# Edits to an antibody Fv modelled against CheX

The starting design was an antibody Fv of 240 residues, placed against the chemotaxis protein CheX from Gammaproteobacteria. All structures and outcomes described here were computed, and none was tested experimentally.

Target sequence: MNIGPNEIGEIVASVWATMLGGELFALPGSIELEGELISGEIHMRGEDGFEGLVRIVASLPVAQAAARVMFTTDTPDDRDATDTIAELINMIGGNIKSLIAEDARLDLPKVMHGQPDTSADAAAIARADADFIAADHPFRVTLLRMR

Starting design: VH: QVQLQESGPGLVKPSETLSLTCTVSGGSIGAIGNIWGWIRQPPGKGLEWIGSIYHDGSTYYNPSLKSRVTISVDTSKNQFSLKMNSMTAADTAVYYCARGLRMTPLYSGSKRSFLLQYWGQGTLVTVSS VL: QSALTQPPSVSGAPGQRVAISCTGSSAYIGDDNYVHWYQQLPRTAPKLLIYGNDQRASGVPDRFSGSQSGTSASLVITGLQPEDEADYFCQSSEISSDIIVFGTGTKVTVL

Predicted structure:
């Protein structure tokens, strides 16, 4: 897998511009994610045992700001925010799949409030993280290769 | 949520040293990527950046103040501090601490920006004989 | 001489449009820099309003917008409200030195 934070950044910026408009900015890695969070994960499975995972962890204001645009509403509810995260991770996952495992398939995205279960992350054979700011709050995209 | 609170004396005599401390709660001062800054505002006037310290201890100062300013960090207390020597009446101001972030555009390697995201409430320091 | 110059004051009636300029040399405003804007309500700390030239901070109403062209940046308030009466500061940094600079500040008065 030859994708690092810069390549993740290009994909996320392209998805952001396409779906939401506006410029997306990078943050230094390892920024603390604090406050209320919402997360999305999408698994990729391919031939020859390839298995990958793409995750977004966002401050809730990021999801709400994106939902305002995506659903054209000033008052996004919780479903709008979760649907927005689901759509974002689906698009980001699809673009990553196209670069590293074009013949793989994506599972359905899973969205949850708070941090996801990261107990399996230590078993990953490769990891890349990228941090961003939107709506003056941070979010992180993580790519894990499990096999 | 990160919160910042300034503390220190409200009154300083001319020629003495100002010492202020900013206590950070709801986040770690040692977290990578954060910039910790001091800004002042004389009554009825504008904002003046004094200086900043990065998580790794690197410091940057306003050139007009550099000769008399020191900013330091104490990670064990989750605090950063300002010392300013040789105070005069012109240094009377509200002093703010702030947390900032370094942000870059994803496709331009030449653009850099520093955003001051969270501010303390400010503390008035009067320099009077 | 201040690195970033703003008009000392602007005024408008409720519902009107006001614009605040921020001008500097190419070392501070241009293709290599971003401008941020802060609102300072009376007796309070500054609050981030606009970042990255034109991005609204969380919770900032759509009537606030920012732009940058050449060596000038602008904050525009449409539909002016009484609660918009405040001081407004632009802020930039010098790319080569990590120096942070604020504009001279603009008082907005709602008539």
């Amino acid at each position: 897998m030859n994708i690092g934070p810069n390549e993740i950044g290009e994909i996320v910026a392209s998805v952001w511009a396409t779906m939401l408009g506006g410029e997306l900015f990078a943050l230094p890695g390892s920024i603390e994610l604090e406050g209320e969070l919402i997360s999305g994960e999408i698994h990729m499975r391919g031939e020859d045992g390839f298995e990958g995972l793409v995750r977004i962890v966002a401050s809730l204001p990021v999801a709400q700001a994106a939902a305002r645009v995506m659903f054209t509403t000033d008052t996004p509810d919780d479903r709008d925010a979760t649907d927005t995260i689901a759509e974002l991770i689906n698009m980001i996952g699809g673009n990553i799949k196209s670069l590293i495992a074009e013949d793989a398939r994506l599972d359905l995205p899973k969205v949850m409030h708070g941090q996801p279960d990261t107990s399996a992350d230590a078993a990953a054979i490769a990891r890349a993280d990228a941090d961003f700011i939107a709506a003056d709050h941070p979010f992180r995209v993580t790519l894990l290769r499990m096999r | 949520q990160v919160q910042l609170q300034e503390s220190g004396p409200g009154l300083v005599k001319p020629s003495e040293t100002l010492s202020l401390t900013c206590t950070v709660s709801g986040g770690s001062i040692g977290a990578i990527g954060n910039i910790w800054g001091w800004i002042r505002q004389p009554p009825g006037k504008g904002l003046e950046w004094i200086g900043s310290i990065y998580h790794d201890g690197s410091t940057y100062y306003n050139p007009s103040l550099k000769s008399r300013v020191t900013i330091s960090v104490d990670t064990s207390k989750n605090q950063f501090s300002l010392k300013m020597n040789s105070m005069t009446a012109a240094d009377t101001a509200v002093y703010y601490c702030a947390r900032g972030l370094r942000m870059t555009p994803l496709y331009s390697g030449s653009k850099r920006s520093f955003l001051l995201q969270y501010w303390g409430q400010g503390t008035l320091v009067t320099v009077s004989s | 001489q201040s690195a970033l110059t703003q008009p000392p004051s602007v005024s408008g009636a409720p519902g009107q449009r006001v614009a605040i300029s921020c001008t500097g040399s190419s070392a501070y405003i241009g293709d290599d820099n971003y401008v941020h804007w802060y609102q300072q309500l009376p007796r309070t700390a500054p609050k981030l309003l606009i970042y990255g030239n034109d991005q609204r901070a969380s919770g900032v109403p759509d009537r606030f917008s920012g732009s940058q062209s050449g060596t000038s940046a602008s904050l525009v308030i449409t539909g002016l409200q009484p609660e918009d009466e405040a001081d407004y500061f632009c802020q930039s940094s010098e790319i080569s030195s990590d120096i942070i600079v604020f504009g001279t500040g603009t008082k907005v008065t709602v008539l």

Residues are numbered sequentially along each chain. Those marked heavy or light belong to the antibody, and the rest to CheX.

CDR-H3 lay along a target strand, where heavy Thr104 paired its backbone with Ala26. Heavy Met103 rested on the target's Phe25 and Ile133, and heavy Leu106 sat among Ala13, Leu24, Ala26 and Phe132. CDR-H1 reached the target loop at Ser30 and Glu32, while light Tyr51 and its neighbours met another loop at Ala135 and Asp136. Each trial was made on, and compared with, the best design so far, called the reference.

## Heavy P105I

Heavy P105I sent computed binding sharply down. The CDR-H3 proline had only grazed the target's Glu23 and Phe25, and the isoleucine variant could not be placed reliably. Proline restricts the backbone, so it may have shaped the loop for heavy Thr104 and Leu106 on either side.

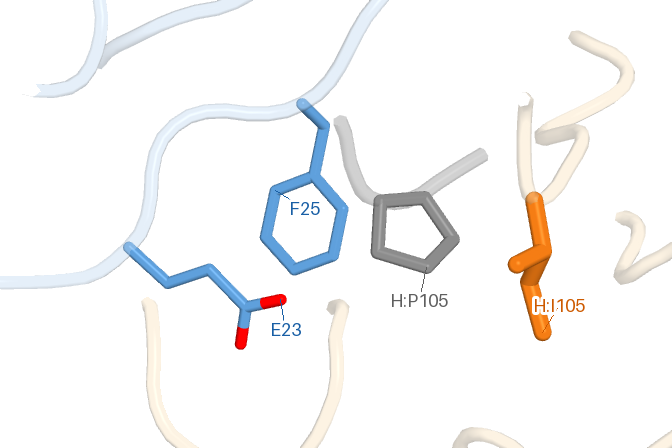
Heavy P105I overlaid on the earlier pose near target Glu23 and Phe25, with the old side chain gray, the new one orange and target residues blue. These views use one predicted model apiece and draw its polar contacts as dashes; only those that persist from model to model count as bonds in the text.

## Heavy L106R

Predicted affinity decreased greatly with heavy L106R. The leucine had lain against the target's Ala13, Leu24, Ala26 and Phe132, whereas arginine left the binding pose uncertain. A long, charged side chain was probably ill suited to this nonpolar patch.

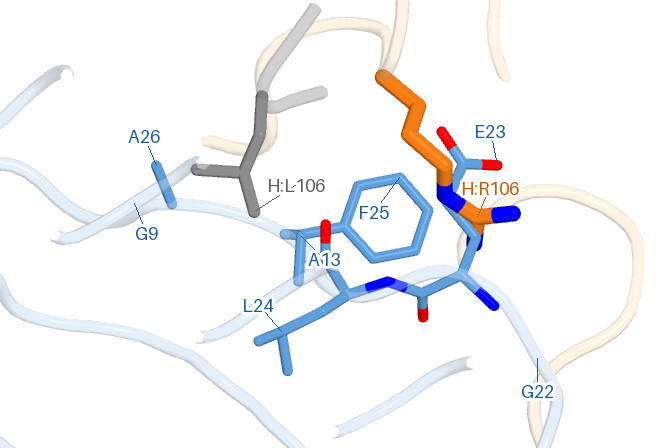
Heavy L106R overlaid on the earlier pose, with target residues including Ala13, Leu24 and Ala26.

## Light A57H

Light A57H had a strongly negative predicted effect. The small CDR-L2 alanine had rested against the target's Asp136, and no dependable pose emerged with histidine. The ring may have been too bulky for so close an approach. The starting design remained the reference.

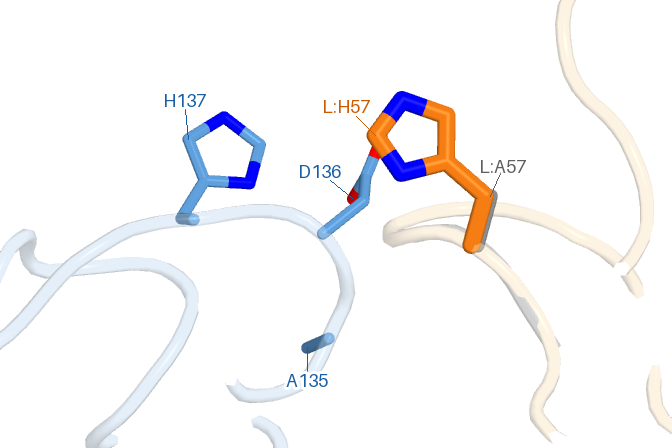
Light A57H overlaid on the earlier pose beside target Ala135, Asp136 and His137.

## Heavy S113A

With heavy S113A, computed binding went up, and the variant became the reference. Neither serine nor alanine at this CDR-H3 position touched CheX consistently, so the contacts did not explain the gain. An influence on the loop's own conformation was one possibility.

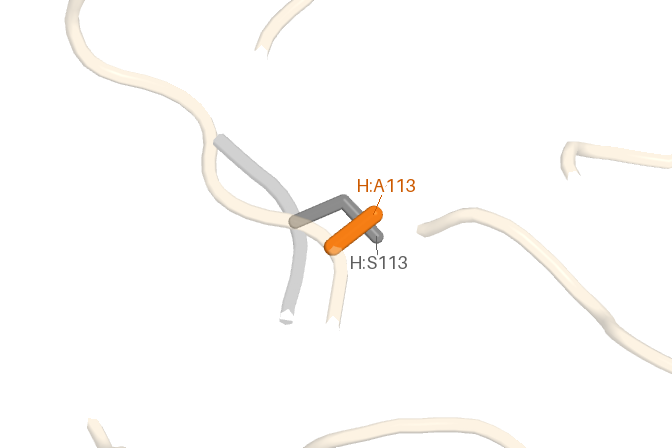
Heavy S113A, with no target residue near enough to be drawn.

## Heavy N34Y

Heavy N34Y increased predicted affinity and was carried forward. The CDR-H1 asparagine had made no lasting contact, but tyrosine lay against the target's Ile31 and hydrogen-bonded to the backbone of Glu32. Its ring and hydroxyl suited a site offering a nonpolar side chain beside an accessible backbone.

The neighbours also rearranged: heavy Ile32 gained backbone hydrogen bonds with the target's Glu32, and heavy Ser28 switched its bond from Glu32 to Glu34. Farther away, light Tyr34 lost its hydrogen bond to Glu23, and light Asp62 no longer sat near the like-charged Asp74. The new tyrosine appeared to seat CDR-H1 more closely on the target loop.

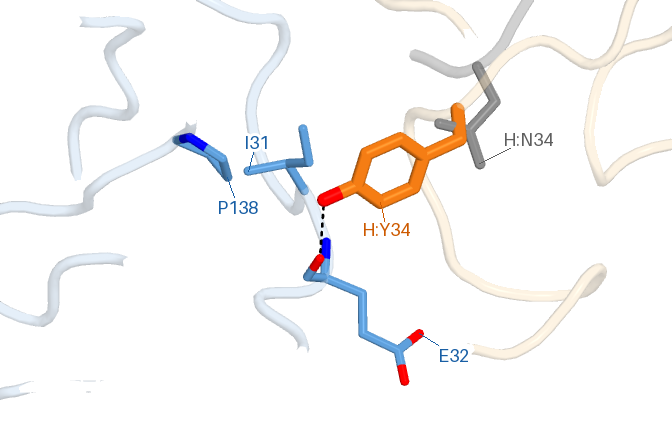
Heavy N34Y beside target Ile31, Glu32 and Pro138.

## Heavy Y34G

Computed binding went down when heavy Y34G removed that side chain, so tyrosine was retained. Glycine kept no regular contact with CheX, heavy Ile32 lost its backbone bonds to Glu32, and the other shifts also reversed. Since asparagine and glycine gave the same pattern, the tyrosine probably supported the surrounding bonds as well as making its own.

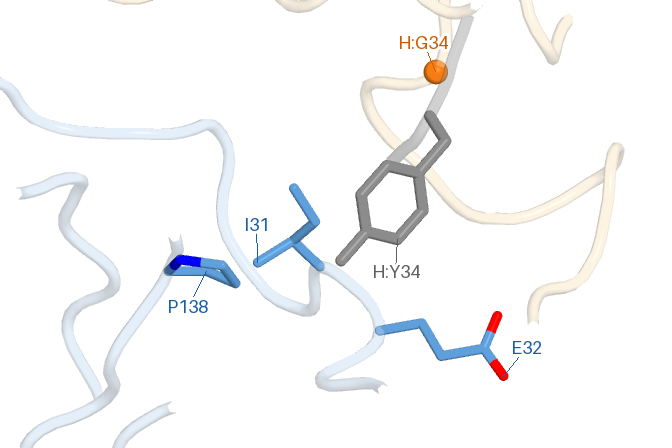
Heavy Y34G beside target Ile31, Glu32 and Pro138.

## Heavy Y118H

Heavy Y118H left predicted affinity essentially unchanged and was not adopted. The CDR-H3 tyrosine had hydrogen-bonded to the target's His137, while histidine found no regular partner. Heavy Ser28 also lost its bond to Glu34, and light Tyr34 regained its bond to Glu23. The His137 bond thus seemed dispensable, or its loss was offset.

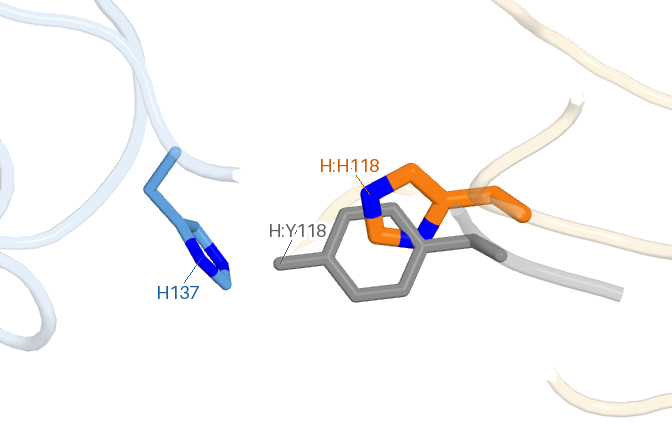
Heavy Y118H next to target His137.

## Light G52V

The predicted effect of light G52V was strongly negative. Glycine in CDR-L2 had scarcely reached the target's Phe25, whereas valine pressed against it, as heavy Pro105 now did too. Light Asp62 also returned to the vicinity of Asp74. The added packing did not account for the decline, but a branched side chain may have crowded the site or strained a backbone suited to glycine.

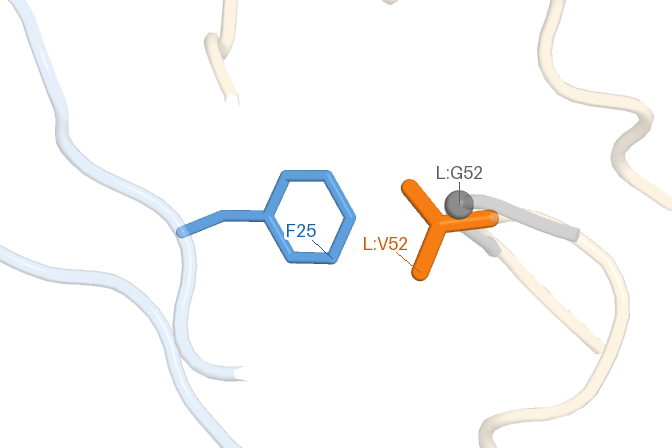
Light G52V next to target Phe25.

## Heavy I32R/R112Y

Together, heavy I32R/R112Y increased predicted affinity, giving a new reference. Heavy Arg32 preserved the isoleucine's backbone bonds with the target's Glu32 and added packing on Ser30. In CDR-H3, heavy Arg112 had lacked a stable contact, but its tyrosine replacement lay on the target's Pro28, a pairing that often suits aromatic rings. The gain came although light Asp62 again approached Asp74, and it could not be assigned to either edit alone.

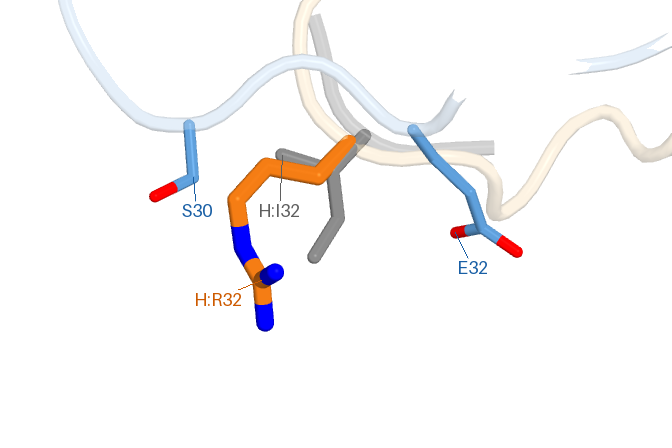
Heavy I32R beside target Ser30 and Glu32.

## Heavy G33R/Y118G

Computed binding went down steeply with heavy G33R/Y118G. Heavy Gly33 had only brushed the target's Ser30 and Ile31, while arginine lay on Ile31 and hydrogen-bonded to the backbone of Pro28. Its neighbour, heavy Arg32, lost both the Ser30 packing and the backbone bonds with Glu32. Heavy Gly118 gave up the tyrosine's bond to His137. Because that bond had already been lost without evident cost, disruption of CDR-H1 seemed the likelier cause, though the edits were not separated.

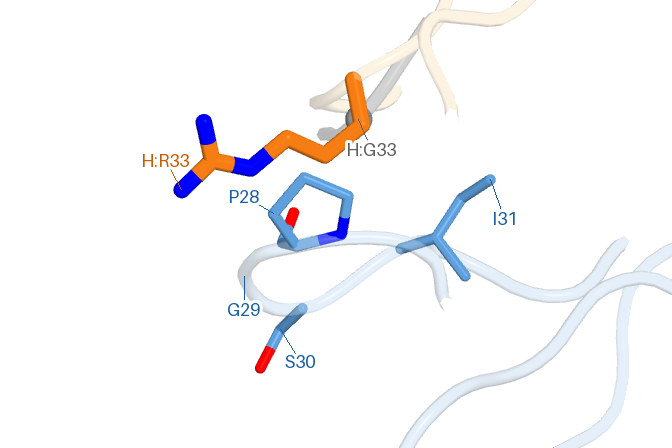
Heavy G33R beside the target segment from Pro28 to Ile31.

## Heavy G33K / light Y34V

Pairing heavy G33K with light Y34V produced a large decrease in predicted affinity. Lysine reached the target's Pro28, and valine in CDR-L1 kept the tyrosine's contact with Phe25. Heavy Pro105 and Tyr107 gained packing on Phe25 and Ala13, respectively, but heavy Arg32 lost its backbone bonds with Glu32 and heavy Ser28 its bond to Glu34. Both long replacements for heavy Gly33 thus coincided with lost backbone pairing, suggesting that they displaced the loop. The smaller light-chain residue may also have contributed.

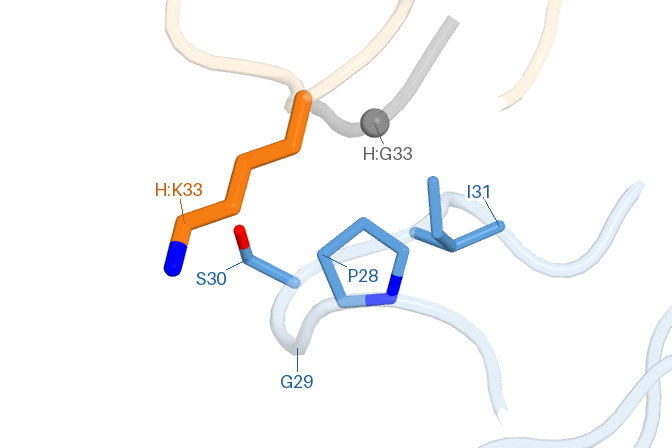
Heavy G33K beside the target segment from Pro28 to Ile31.

## Light Y51N

Light Y51N drove computed binding far down. This framework tyrosine had covered the target's Ile133, Ala135 and Asp136 and hydrogen-bonded to the backbone of the latter two. Asparagine made only glancing contact with Phe25, Ala135 and Asp136, probably being too short to serve either role. Heavy Leu101 also left the target's Leu27, and new contacts from heavy Arg32 to Ser30 and light Tyr34 to Glu23 did not compensate.

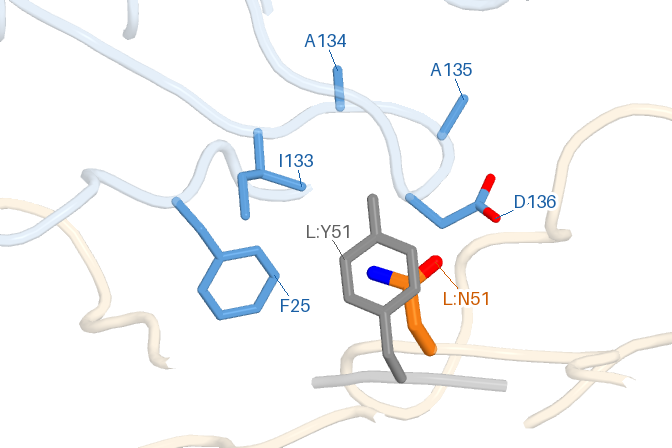
Light Y51N beside target Phe25 and the segment from Ile133 to Asp136.

## Heavy R32G

Heavy R32G had a negative predicted effect, and arginine stayed in the reference. The packing on the target's Ser30 and the backbone bonds with Glu32 gave way to faint contact, although light Tyr34 gained a bond to Glu23 and light Tyr51 reached Phe25. Glycine can form the same backbone bonds in principle, so its flexibility may have let the segment slip out of position.

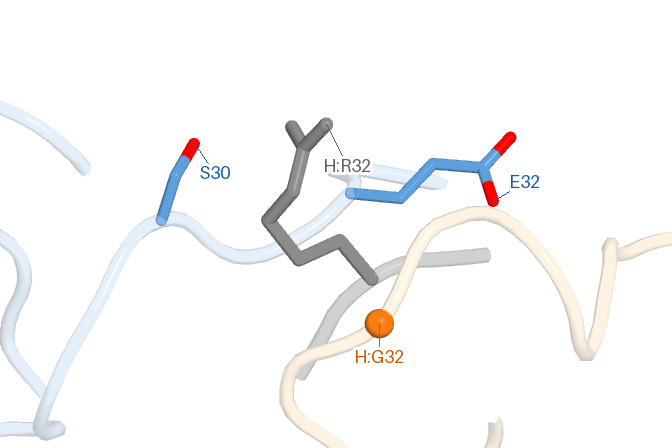
Heavy R32G beside target Ser30 and Glu32.

## Heavy Q117N

Predicted affinity increased with heavy Q117N, which entered the reference. Glutamine in CDR-H3 had hydrogen-bonded to the backbone of the target's Asp136. Asparagine kept that bond and also engaged the aspartate's side chain, suggesting that the shorter residue placed its amide better. Light Tyr51 gained packing on Phe25. One like-charge approach replaced another, as light Asp62 left Asp74 and light Asp54 neared Glu23.

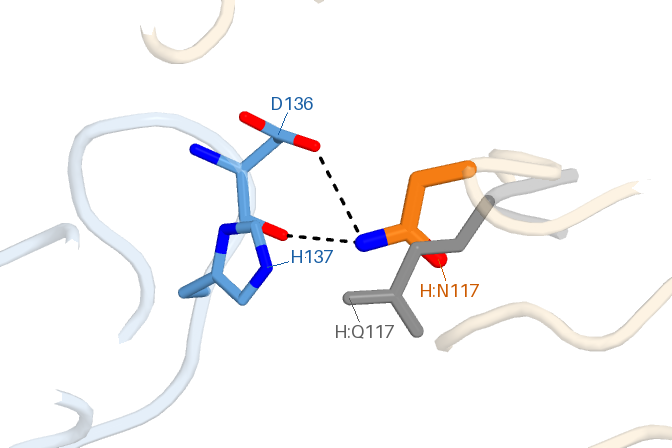
Heavy Q117N beside target Asp136 and His137.

## Heavy R32K

Computed binding held about level with heavy R32K, and the reference stood. Lysine retained the backbone bonds with the target's Glu32 and rested on that residue instead of Ser30. The particular packing of arginine therefore appeared replaceable.

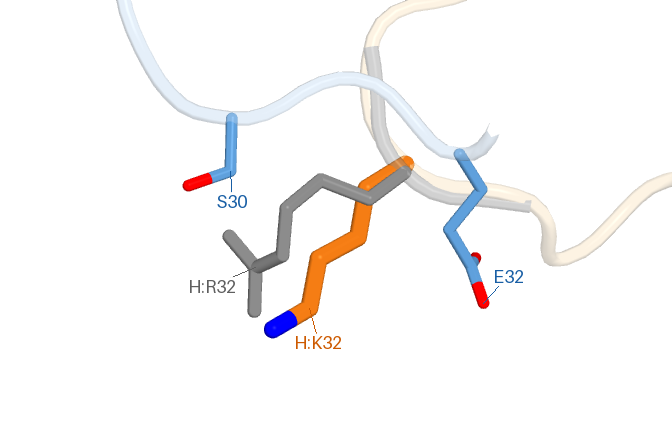
Heavy R32K beside target Ser30 and Glu32.

## Heavy R32N

The predicted effect of heavy R32N was roughly neutral, so arginine was kept. Asparagine also preserved the backbone bonds with the target's Glu32, lay against it, and hydrogen-bonded to the backbone of Ser30. Positive charge seemed unnecessary here: arginine, lysine and asparagine all maintained the pairing that glycine had lost.

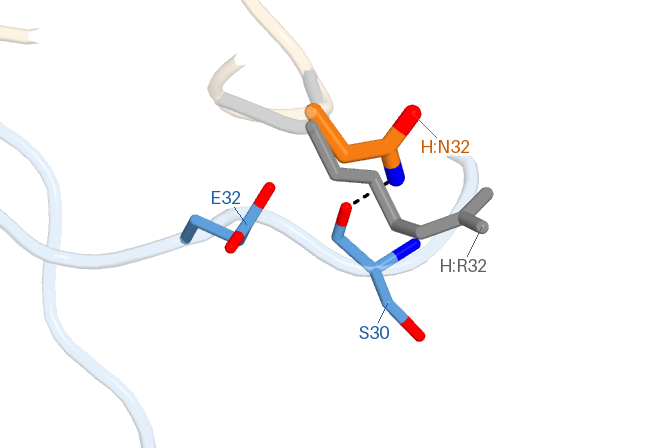
Heavy R32N beside target Ser30 and Glu32.

## The resulting design

The best design carried heavy I32R/N34Y/R112Y/S113A/Q117N and an unaltered light chain. Its predicted affinity was far above that of the start, and its interface was modelled with confidence.

Final design: VH: QVQLQESGPGLVKPSETLSLTCTVSGGSIGARGYIWGWIRQPPGKGLEWIGSIYHDGSTYYNPSLKSRVTISVDTSKNQFSLKMNSMTAADTAVYYCARGLRMTPLYSGSKYAFLLNYWGQGTLVTVSS VL: QSALTQPPSVSGAPGQRVAISCTGSSAYIGDDNYVHWYQQLPRTAPKLLIYGNDQRASGVPDRFSGSQSGTSASLVITGLQPEDEADYFCQSSEISSDIIVFGTGTKVTVL

In this model, heavy Arg99 and light Asp62 formed salt bridges with the target's Glu34 and Arg68, respectively. Heavy Arg102 and Thr104 lay on Pro28, while the earlier contact from heavy Tyr112 was no longer evident.

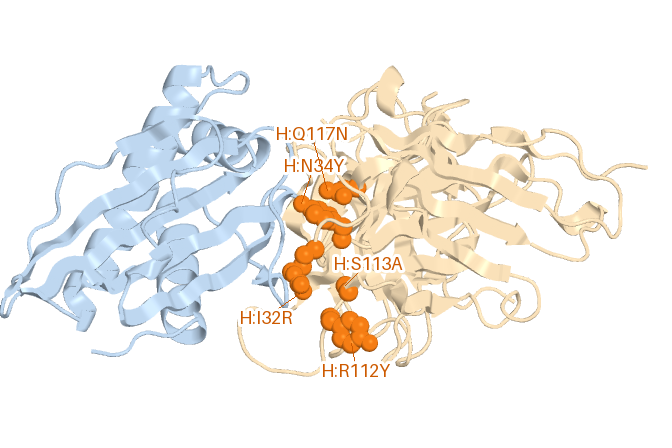
The whole final complex, with the target pale blue, the binder pale orange and side chains that differ from the start as orange spheres.

## What the predictions favored at this site

On the target's nonpolar patch around Leu24, Ala26 and Phe132, the predictions favored leucine over arginine at heavy position 106, with heavy Pro105 beside it. At the Ser30 to Glu34 loop, they favored backbone pairing with Glu32, apparently supported by heavy Tyr34 against Ile31. Heavy position 32 accepted charged or neutral side chains but fared worse as glycine. Around Ala135 and Asp136, they favored the ring and hydroxyl of light Tyr51, the short amide of heavy Asn117 and the small light Ala57. Alanine was also preferred at heavy position 113, for no visible reason.

The predictions argued against charge in the nonpolar patch, against shortening heavy Tyr34 or light Tyr51, and against added bulk at light Gly52, light Ala57 and, less certainly, heavy Gly33. Extra contacts alone were a poor guide, and the designs with better predicted binding gained theirs while keeping the hydrogen bonds to the target's backbone intact.